The target is a DUF86 domain-containing protein from Anaerolineae.

Target sequence: MNERDKTRLADMLDAARTAVAFTVGRTRESLDSDLMFTFAAVRAIEIVGEAAAQVSQPAREQLNHIPWHNIIGMRNRIVHEYMNVDNDIVWEVLTRNLPFLIRQLEKFNSETDDIEPS

Starting nanobody, numbered sequentially along the chain: QVQLVESGGGLVQPGGSLRLSCAASGFTINDYAMGWFRQDPGKEREFVAALIAGVTVSAYADSVKGRFTISRDNAKNTLYLQMNNPKPEDTAVYYCARADTNENLMSASAYNYWGQGTQVTVSS

Here is the predicted structure of the unmutated complex.
């Protein structure tokens, strides 16, 4: 796994953690009543997808439990038009998909031997 | 039998540091959302910090952000609250708590099991 892939995985993890942290003290209904929360959540989800799209195919194969196609495409499932955000899908991403992604990335980090050239 | 036992409380000077521990027994700490709350006499319990089950995602009350850090040590089955730069208003009894889900974690009503509490006093 090269340094660019490691950077993109770290970006994914950081953004996913940020998005999930926004849900503490909030409910599904918060997405309907707090536009600042909704915008922040959607933007964090976009960052996860953008970083995931830049991870190489060999690295994706090494992390084959991650649903790469779904992660990269999350924004397109959420937003059809500027004012037409599907908050049920946003909540599902925040409370199911992103925690699963975080678990996979943290497990990989704890099990990863950085392969030293030496 | 689920038990939560807080320790590490005491007297601390403003600007110092103190680390609270919460030893968990009867369950695996990483499987559940965990939180810290605090309470002054005559007041309601106030949210301090929470960790999401199974991941290293935390959230904090605004009054403690940047000063307190919640963490867990899975090998010791122990939750921690690192209190840096405490202020006199942080004086309270601190409680460790476990929730069965990750929902509504800033509310004390989300938590089903509580420790006995440990007193933290920040001198004026």
């Amino acid at each position: 796994m090269n340094e660019r892939d490691k950077t993109r995985l770290a970006d994914m993890l950081d953004a996913a953690r940020t998005a999930v942290a926004f849900t503490v003290g909030r409910t599904r209904e918060s997405l309907d009543s707090d536009l600042m929360f909704t915008f922040a959540a959607v933007r964090a989800i976009e960052i996860v997808g953008e970083a995931a799209a830049q991870v190489s195919q060999p690295a994706r194969e090494q992390l084959n439990h991650i649903p790469w196609h779904n992660i990269i495409g999350m924004r397109n499932r959420i937003v059809h038009e500027y004012m037409n955000v599907d908050n049920d899908i946003v909540w599902e991403v925040l409370t199911r998909n992103l925690p699963f992604l975080i678990r996979q990335l943290e497990k990989f980090n704890s099990e990863t031997d950085d392969i030293e050239p030496s | 039998q689920v038990q939560l036992v807080e320790s590490g409380g005491g007297l601390v000077q403003p600007g110092g540091s103190l680390r609270l521990s919460c030893a968990a027994s009867g369950f695996t700490i990483n499987d559940y959302a965990m939180g810290w709350f605090r309470q002054d006499p005559g007041k309601e319990r106030e949210f301090v910090a929470a960790l999401i089950a199974g991941v290293t995602v935390s959230a904090y009350a605004d009054s403690v952000k940047g000063r307190f850090t919640i963490s867990r040590d899975n090998a010791k089955n122990t939750l921690y609250l690192q209190m840096n730069n405490p202020k006199p208003e942080d004086t309270a009894v601190y409680y460790c708590a476990r929730a069965d889900t990750n929902e509504n974690l800033m509310s004390a009503s989300a938590y089903n099991y509580w420790g006995q509490g440990t007193q933290v006093t920040v001198s004026s």

All structures here were computed, and each effect on binding is a judgment drawn from the modelled interface, not a measurement.

The first design changed V55I in the binder's CDR2 and was predicted to bind better. Valine had rested against target I102 and R103, and isoleucine kept both while also reaching P99. Its extra carbon probably covered more of the nonpolar surface along this helix. This became the working design.

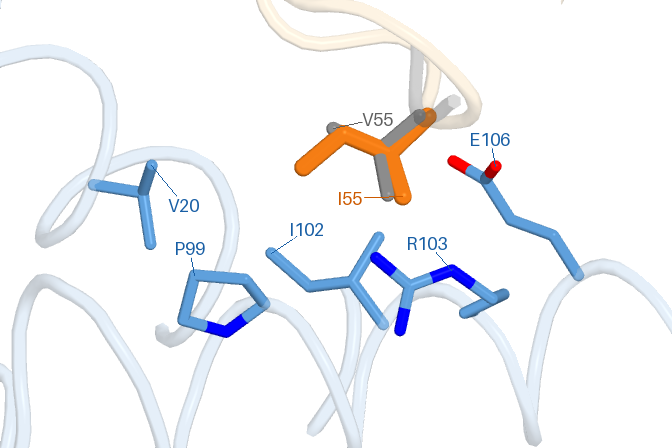
V55I near target P99, I102 and R103, with the old side chain gray, the new one orange and the target's residues blue. Throughout, dashed lines are the polar contacts of just the one model drawn; the discussion ignores those that don't recur across predictions.

Combining N30S in CDR1 with I55V gave much worse predicted binding, and the binder could no longer be placed reliably. Valine undid the earlier gain, while N30 had made no stable contact with the target, so the contacts did not explain the size of the drop. Neither change was kept.

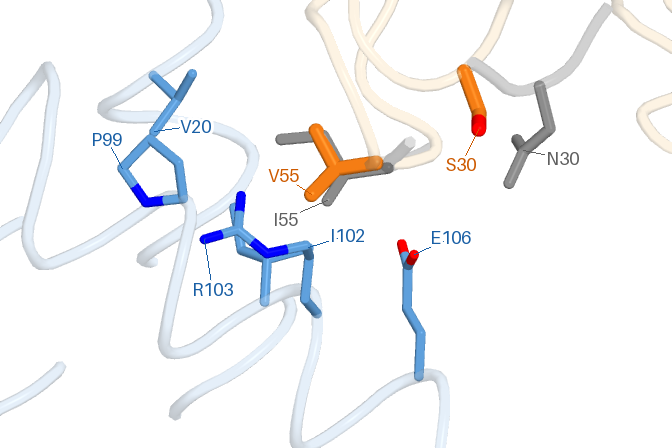
I55V and N30S, shown with target P99, I102 and R103.

With I55V and the CDR3 change M106K, the binder was predicted to bind far worse. Valine lost the contact with target P99. Lysine still lay against target V24 and G25, as methionine had, but may have paid a price for bringing a charge to that nonpolar loop. The working design stayed as it was.

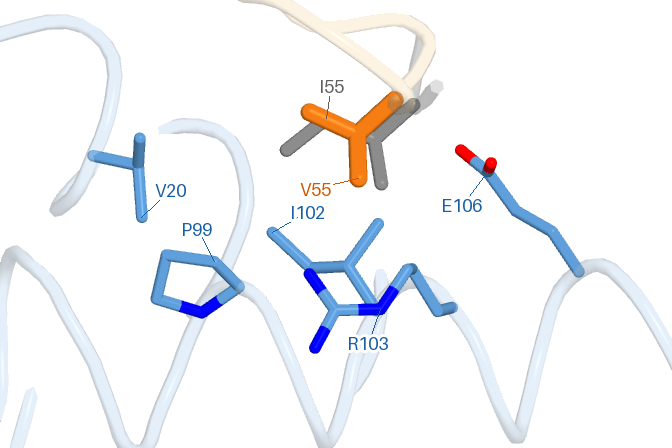
I55V beside target P99, I102 and R103.

I55Y together with M106Q was also expected to bind much worse, and no dependable binding arrangement emerged. Tyrosine put a broad ring where isoleucine had met target P99, I102 and R103, and glutamine brought a polar amide to the site beside target V24 and G25. Either could have been responsible, and both were dropped.

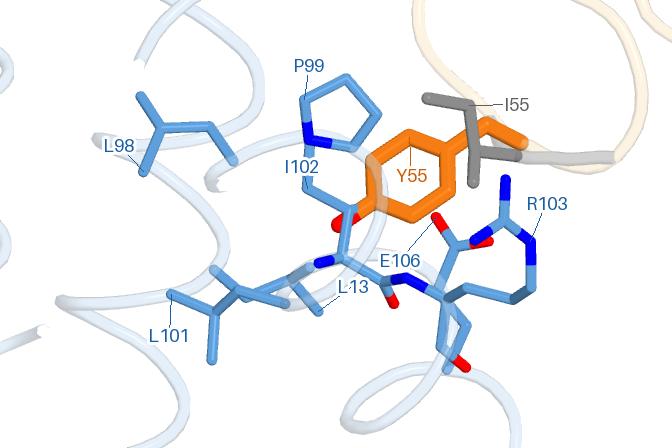
I55Y overlaid on the earlier design's pose, near target P99, I102 and R103.

The CDR2 pair G54E and A59G was predicted to bind better. G54 had only grazed target R103 and E106, whereas glutamate formed a salt bridge with R103. At binder position 59, glycine gave up most of alanine's contact with target V24. The new charge pair was the likelier source of the gain, though the changes were not tested apart. Both entered the working design.

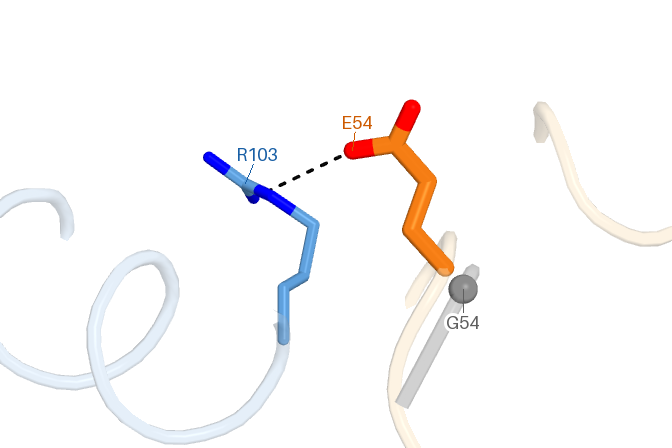
G54E next to target R103.

I55L with V57F made predicted binding far worse and left the binder's position uncertain. Binder V57, also in CDR2, had sat against target R17, V20 and A21, where a phenyl ring may have been too large. Leucine branches farther from the backbone than isoleucine and might have fitted less well against target P99, I102 and R103. The pair was discarded.

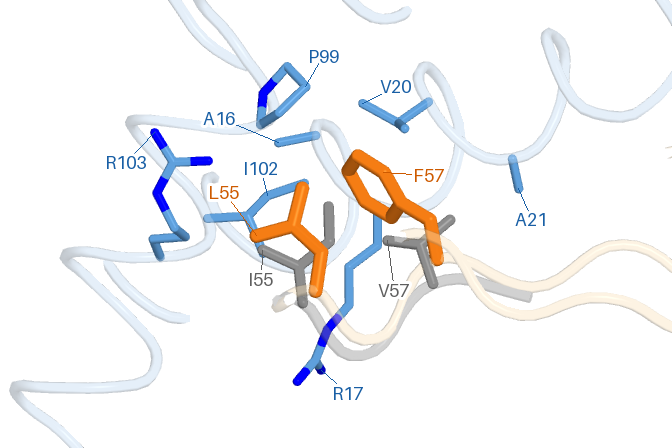
V57F and I55L overlaid on the earlier design's pose, with target R17, V20, A21, P99, I102 and R103.

N30R alone left predicted binding about the same. Neither asparagine nor arginine held a lasting contact with the target, which suggested that this CDR1 position lay outside the interface. The working design kept N30.

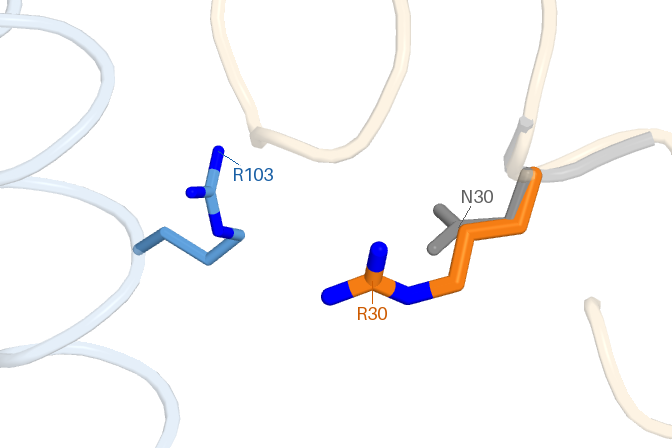
N30R, shown with target R103.

The single CDR2 change I52K was predicted to bind much worse. Isoleucine had leaned on target V24, and lysine lay against V20 instead. Neither valine side chain can pair with a charge, so the binder probably lost a useful hydrophobic contact while placing an amine in unfavorable surroundings. Isoleucine was retained.

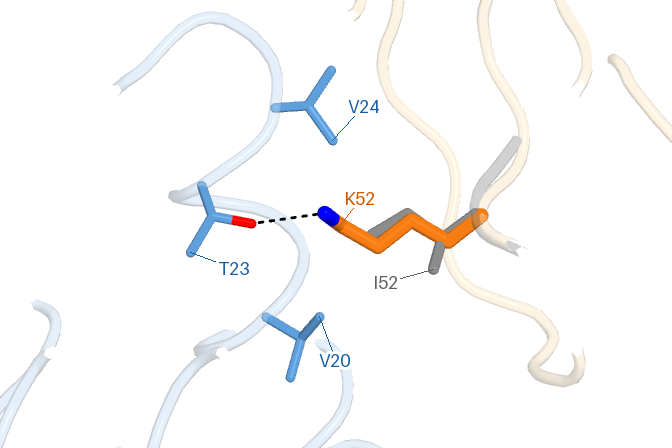
I52K near target V20, T23 and V24.

A design carrying V57W and M106I was predicted to bind far worse, with no trustworthy model of the complex. Tryptophan plausibly crowded the helix face at target R17, V20 and A21. Isoleucine, shorter and stiffer than methionine, may also have struggled to reach target V24 and G25. Neither was carried forward.

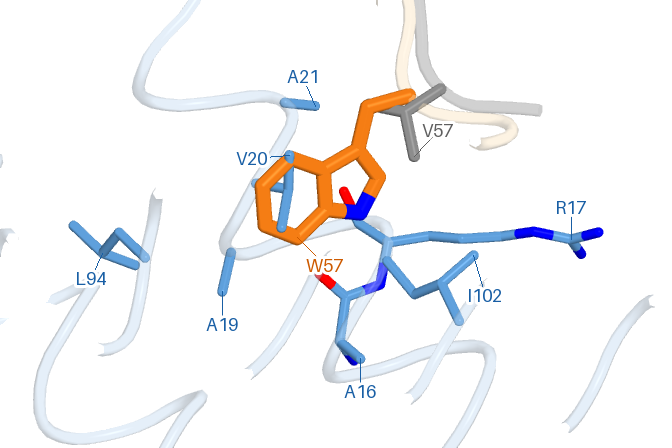
V57W overlaid on the earlier design's pose, near target R17, V20 and A21.

Predicted binding was much worse for G59Q combined with L105F in CDR3, and the binder had no well-defined placement. Binder G59 had just brushed target V24, and L105 had made light contact with V24 and G25. Both replacements added bulk beside the same loop, perhaps more than it could accommodate. The pair was set aside.

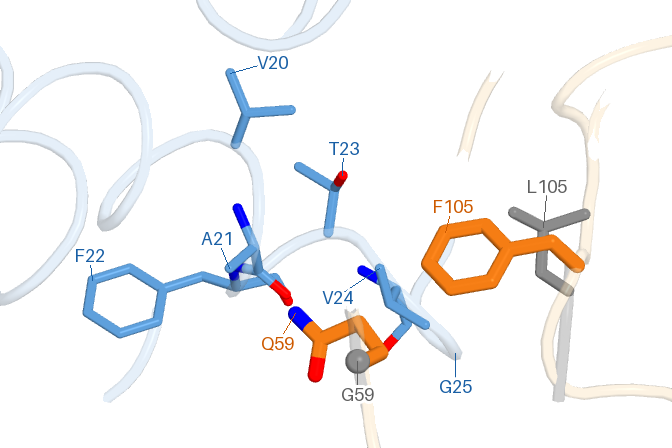
L105F and G59Q overlaid on the earlier design's pose, around target V24 and G25.

V57A and the neighboring S58D together were expected to bind far worse, again without a reliable pose. Alanine removed the methyl groups that valine had offered to target R17, V20 and A21. Aspartate introduced a charge where serine had skimmed the nonpolar target residues A21 and V24. Either could have weakened the fit, and the working design was unchanged.

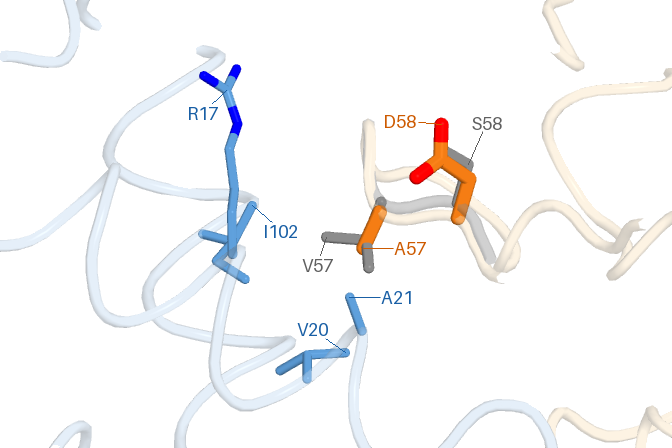
V57A and S58D, shown with target R17, V20 and A21.

I55W on its own was predicted to bind much worse, and the modelled binding arrangement became uncertain. The result could be assigned to position 55, where tryptophan's rigid double ring probably did not fit against target P99, I102 and R103. Shape evidently mattered as well as hydrophobicity, and I55 stayed.

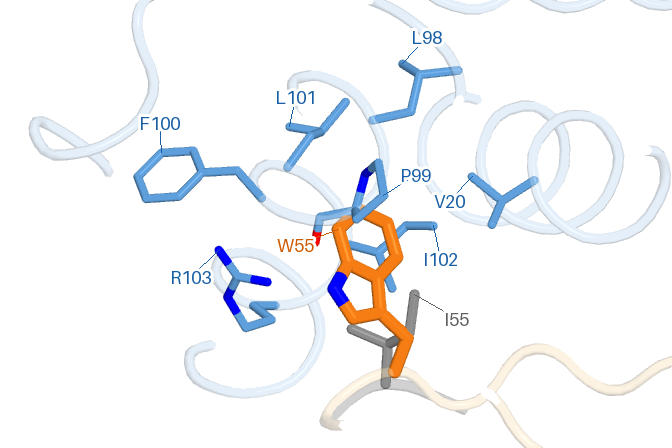
I55W overlaid on the earlier design's pose, near target P99, I102 and R103.

Pairing V57E with L105Y gave far worse predicted binding and no convincing complex. Although target R17 offered a possible partner for glutamate, binder V57 had also covered target V20 and A21, which would suit a charge poorly. Tyrosine meanwhile enlarged a side chain at the edge of target V24 and G25. Both changes were left behind.

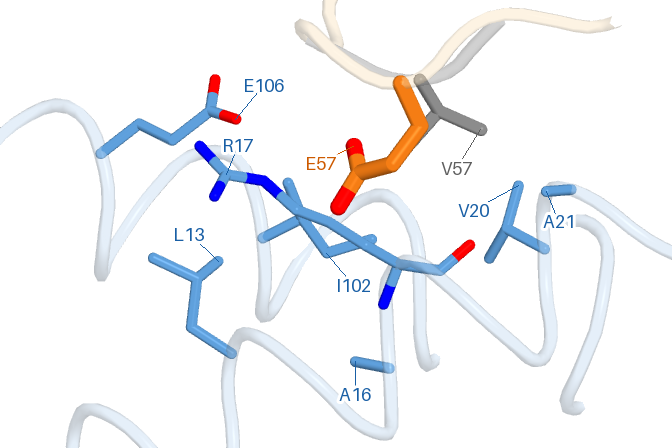
V57E overlaid on the earlier design's pose, with target R17, V20 and A21.

The CDR2 changes A50G and V57M were predicted to bind much worse, with the binder's placement unresolved. Glycine removed a methyl group that had been in faint contact with target V24 and may have loosened the binder's backbone. Methionine stayed nonpolar but lacked valine's compact shape against target R17, V20 and A21. Neither was adopted.

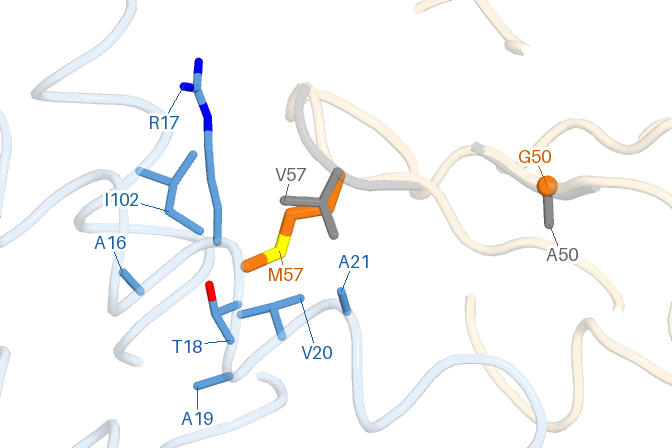
V57M and A50G overlaid on the earlier design's pose, near target R17, V20 and A21.

For I55Y with S58M, predicted binding was far worse and the pose unreliable. Tyrosine again replaced the isoleucine that had met target P99, I102 and R103, and the result was consistent with tryptophan's at that position. Methionine also needed more room than serine beside target A21 and V24, so the ring could not be singled out. The working design took neither.

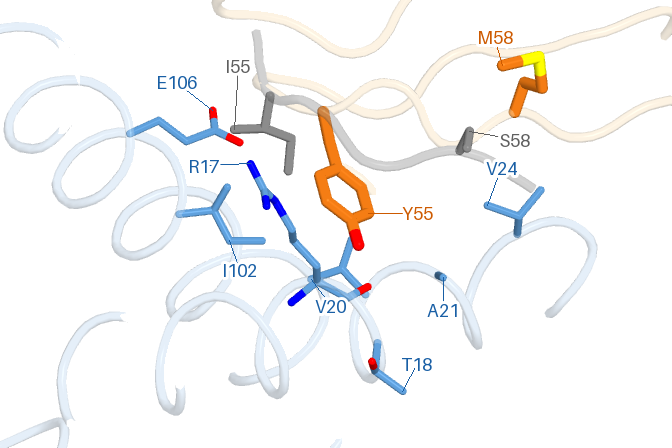
I55Y and S58M, shown with target V20, A21, V24 and I102.

I52F combined with S107A in CDR3 was predicted to bind better. Phenylalanine kept isoleucine's contact with target V24 and extended it to V20, spanning both with an uncharged ring where lysine had met only V20. Binder position 107 made no persistent target contact before or after. The ring was therefore the more plausible cause, although S107A could have helped indirectly. Both joined the working design.

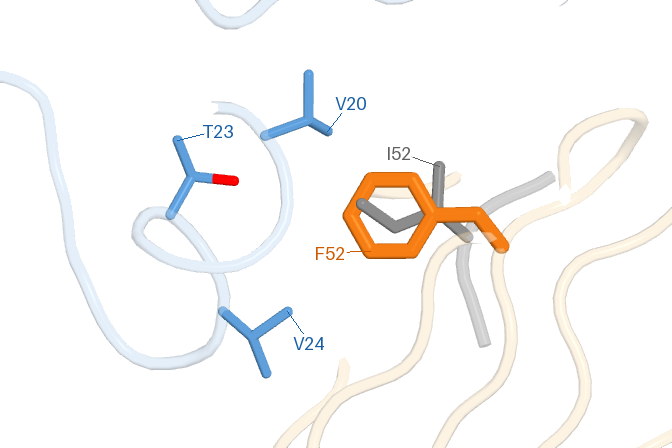
I52F beside target V20, T23 and V24.

F52L with V57I was predicted to bind much worse, and the binder could not be positioned with confidence. Leucine removed the ring that had spanned target V20 and V24, while isoleucine added a carbon against target R17, V20 and A21. Both changes were conservative, which suggested a close fit at one or both sites. Neither was kept.

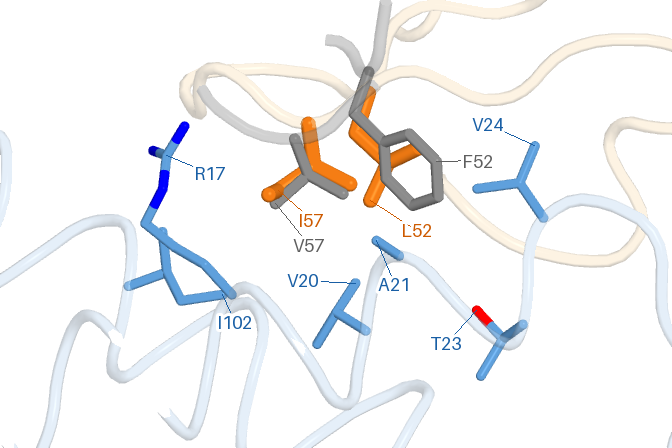
V57I and F52L, shown with target R17, V20, A21 and V24.

The best design overall carried I52F, G54E, V55I, A59G and S107A. It was predicted to bind far better than the starting nanobody, with moderate confidence in its modelled interface.

Final sequence: QVQLVESGGGLVQPGGSLRLSCAASGFTINDYAMGWFRQDPGKEREFVAALFAEITVSGYADSVKGRFTISRDNAKNTLYLQMNNPKPEDTAVYYCARADTNENLMAASAYNYWGQGTQVTVSS

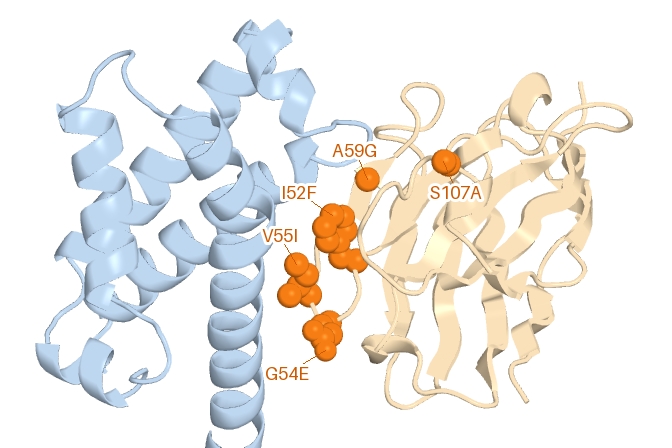
The final complex, with the target pale blue, the binder pale orange and the side chains that differ from the start as orange spheres.

Taken together, the predictions favored a binder whose CDR2 laid closely fitting nonpolar side chains across two target helices and the adjoining loop. The preferred residues were phenylalanine at 52 over target V20 and V24, isoleucine at 55 against P99, I102 and R103, and valine at 57 against R17, V20 and A21. From CDR3, the flexible, nonpolar M106 covered target V24 and G25. Polar contacts completed the interface: binder E54 paired with target R103, and binder T56, which was never varied, hydrogen-bonded to target R17 and E106.

The clearest things to avoid were lysine at binder position 52 and tryptophan at 55, each predicted to bind much worse on its own. Every design that replaced binder V57 or M106 also fared much worse, as did those adding bulk or charge at 58, 59 or 105, but all carried a second change, so those warnings were less certain. Overall, the predictions favored keeping the compact hydrophobic core, away from charge, and placing an acidic side chain where it could reach target R103.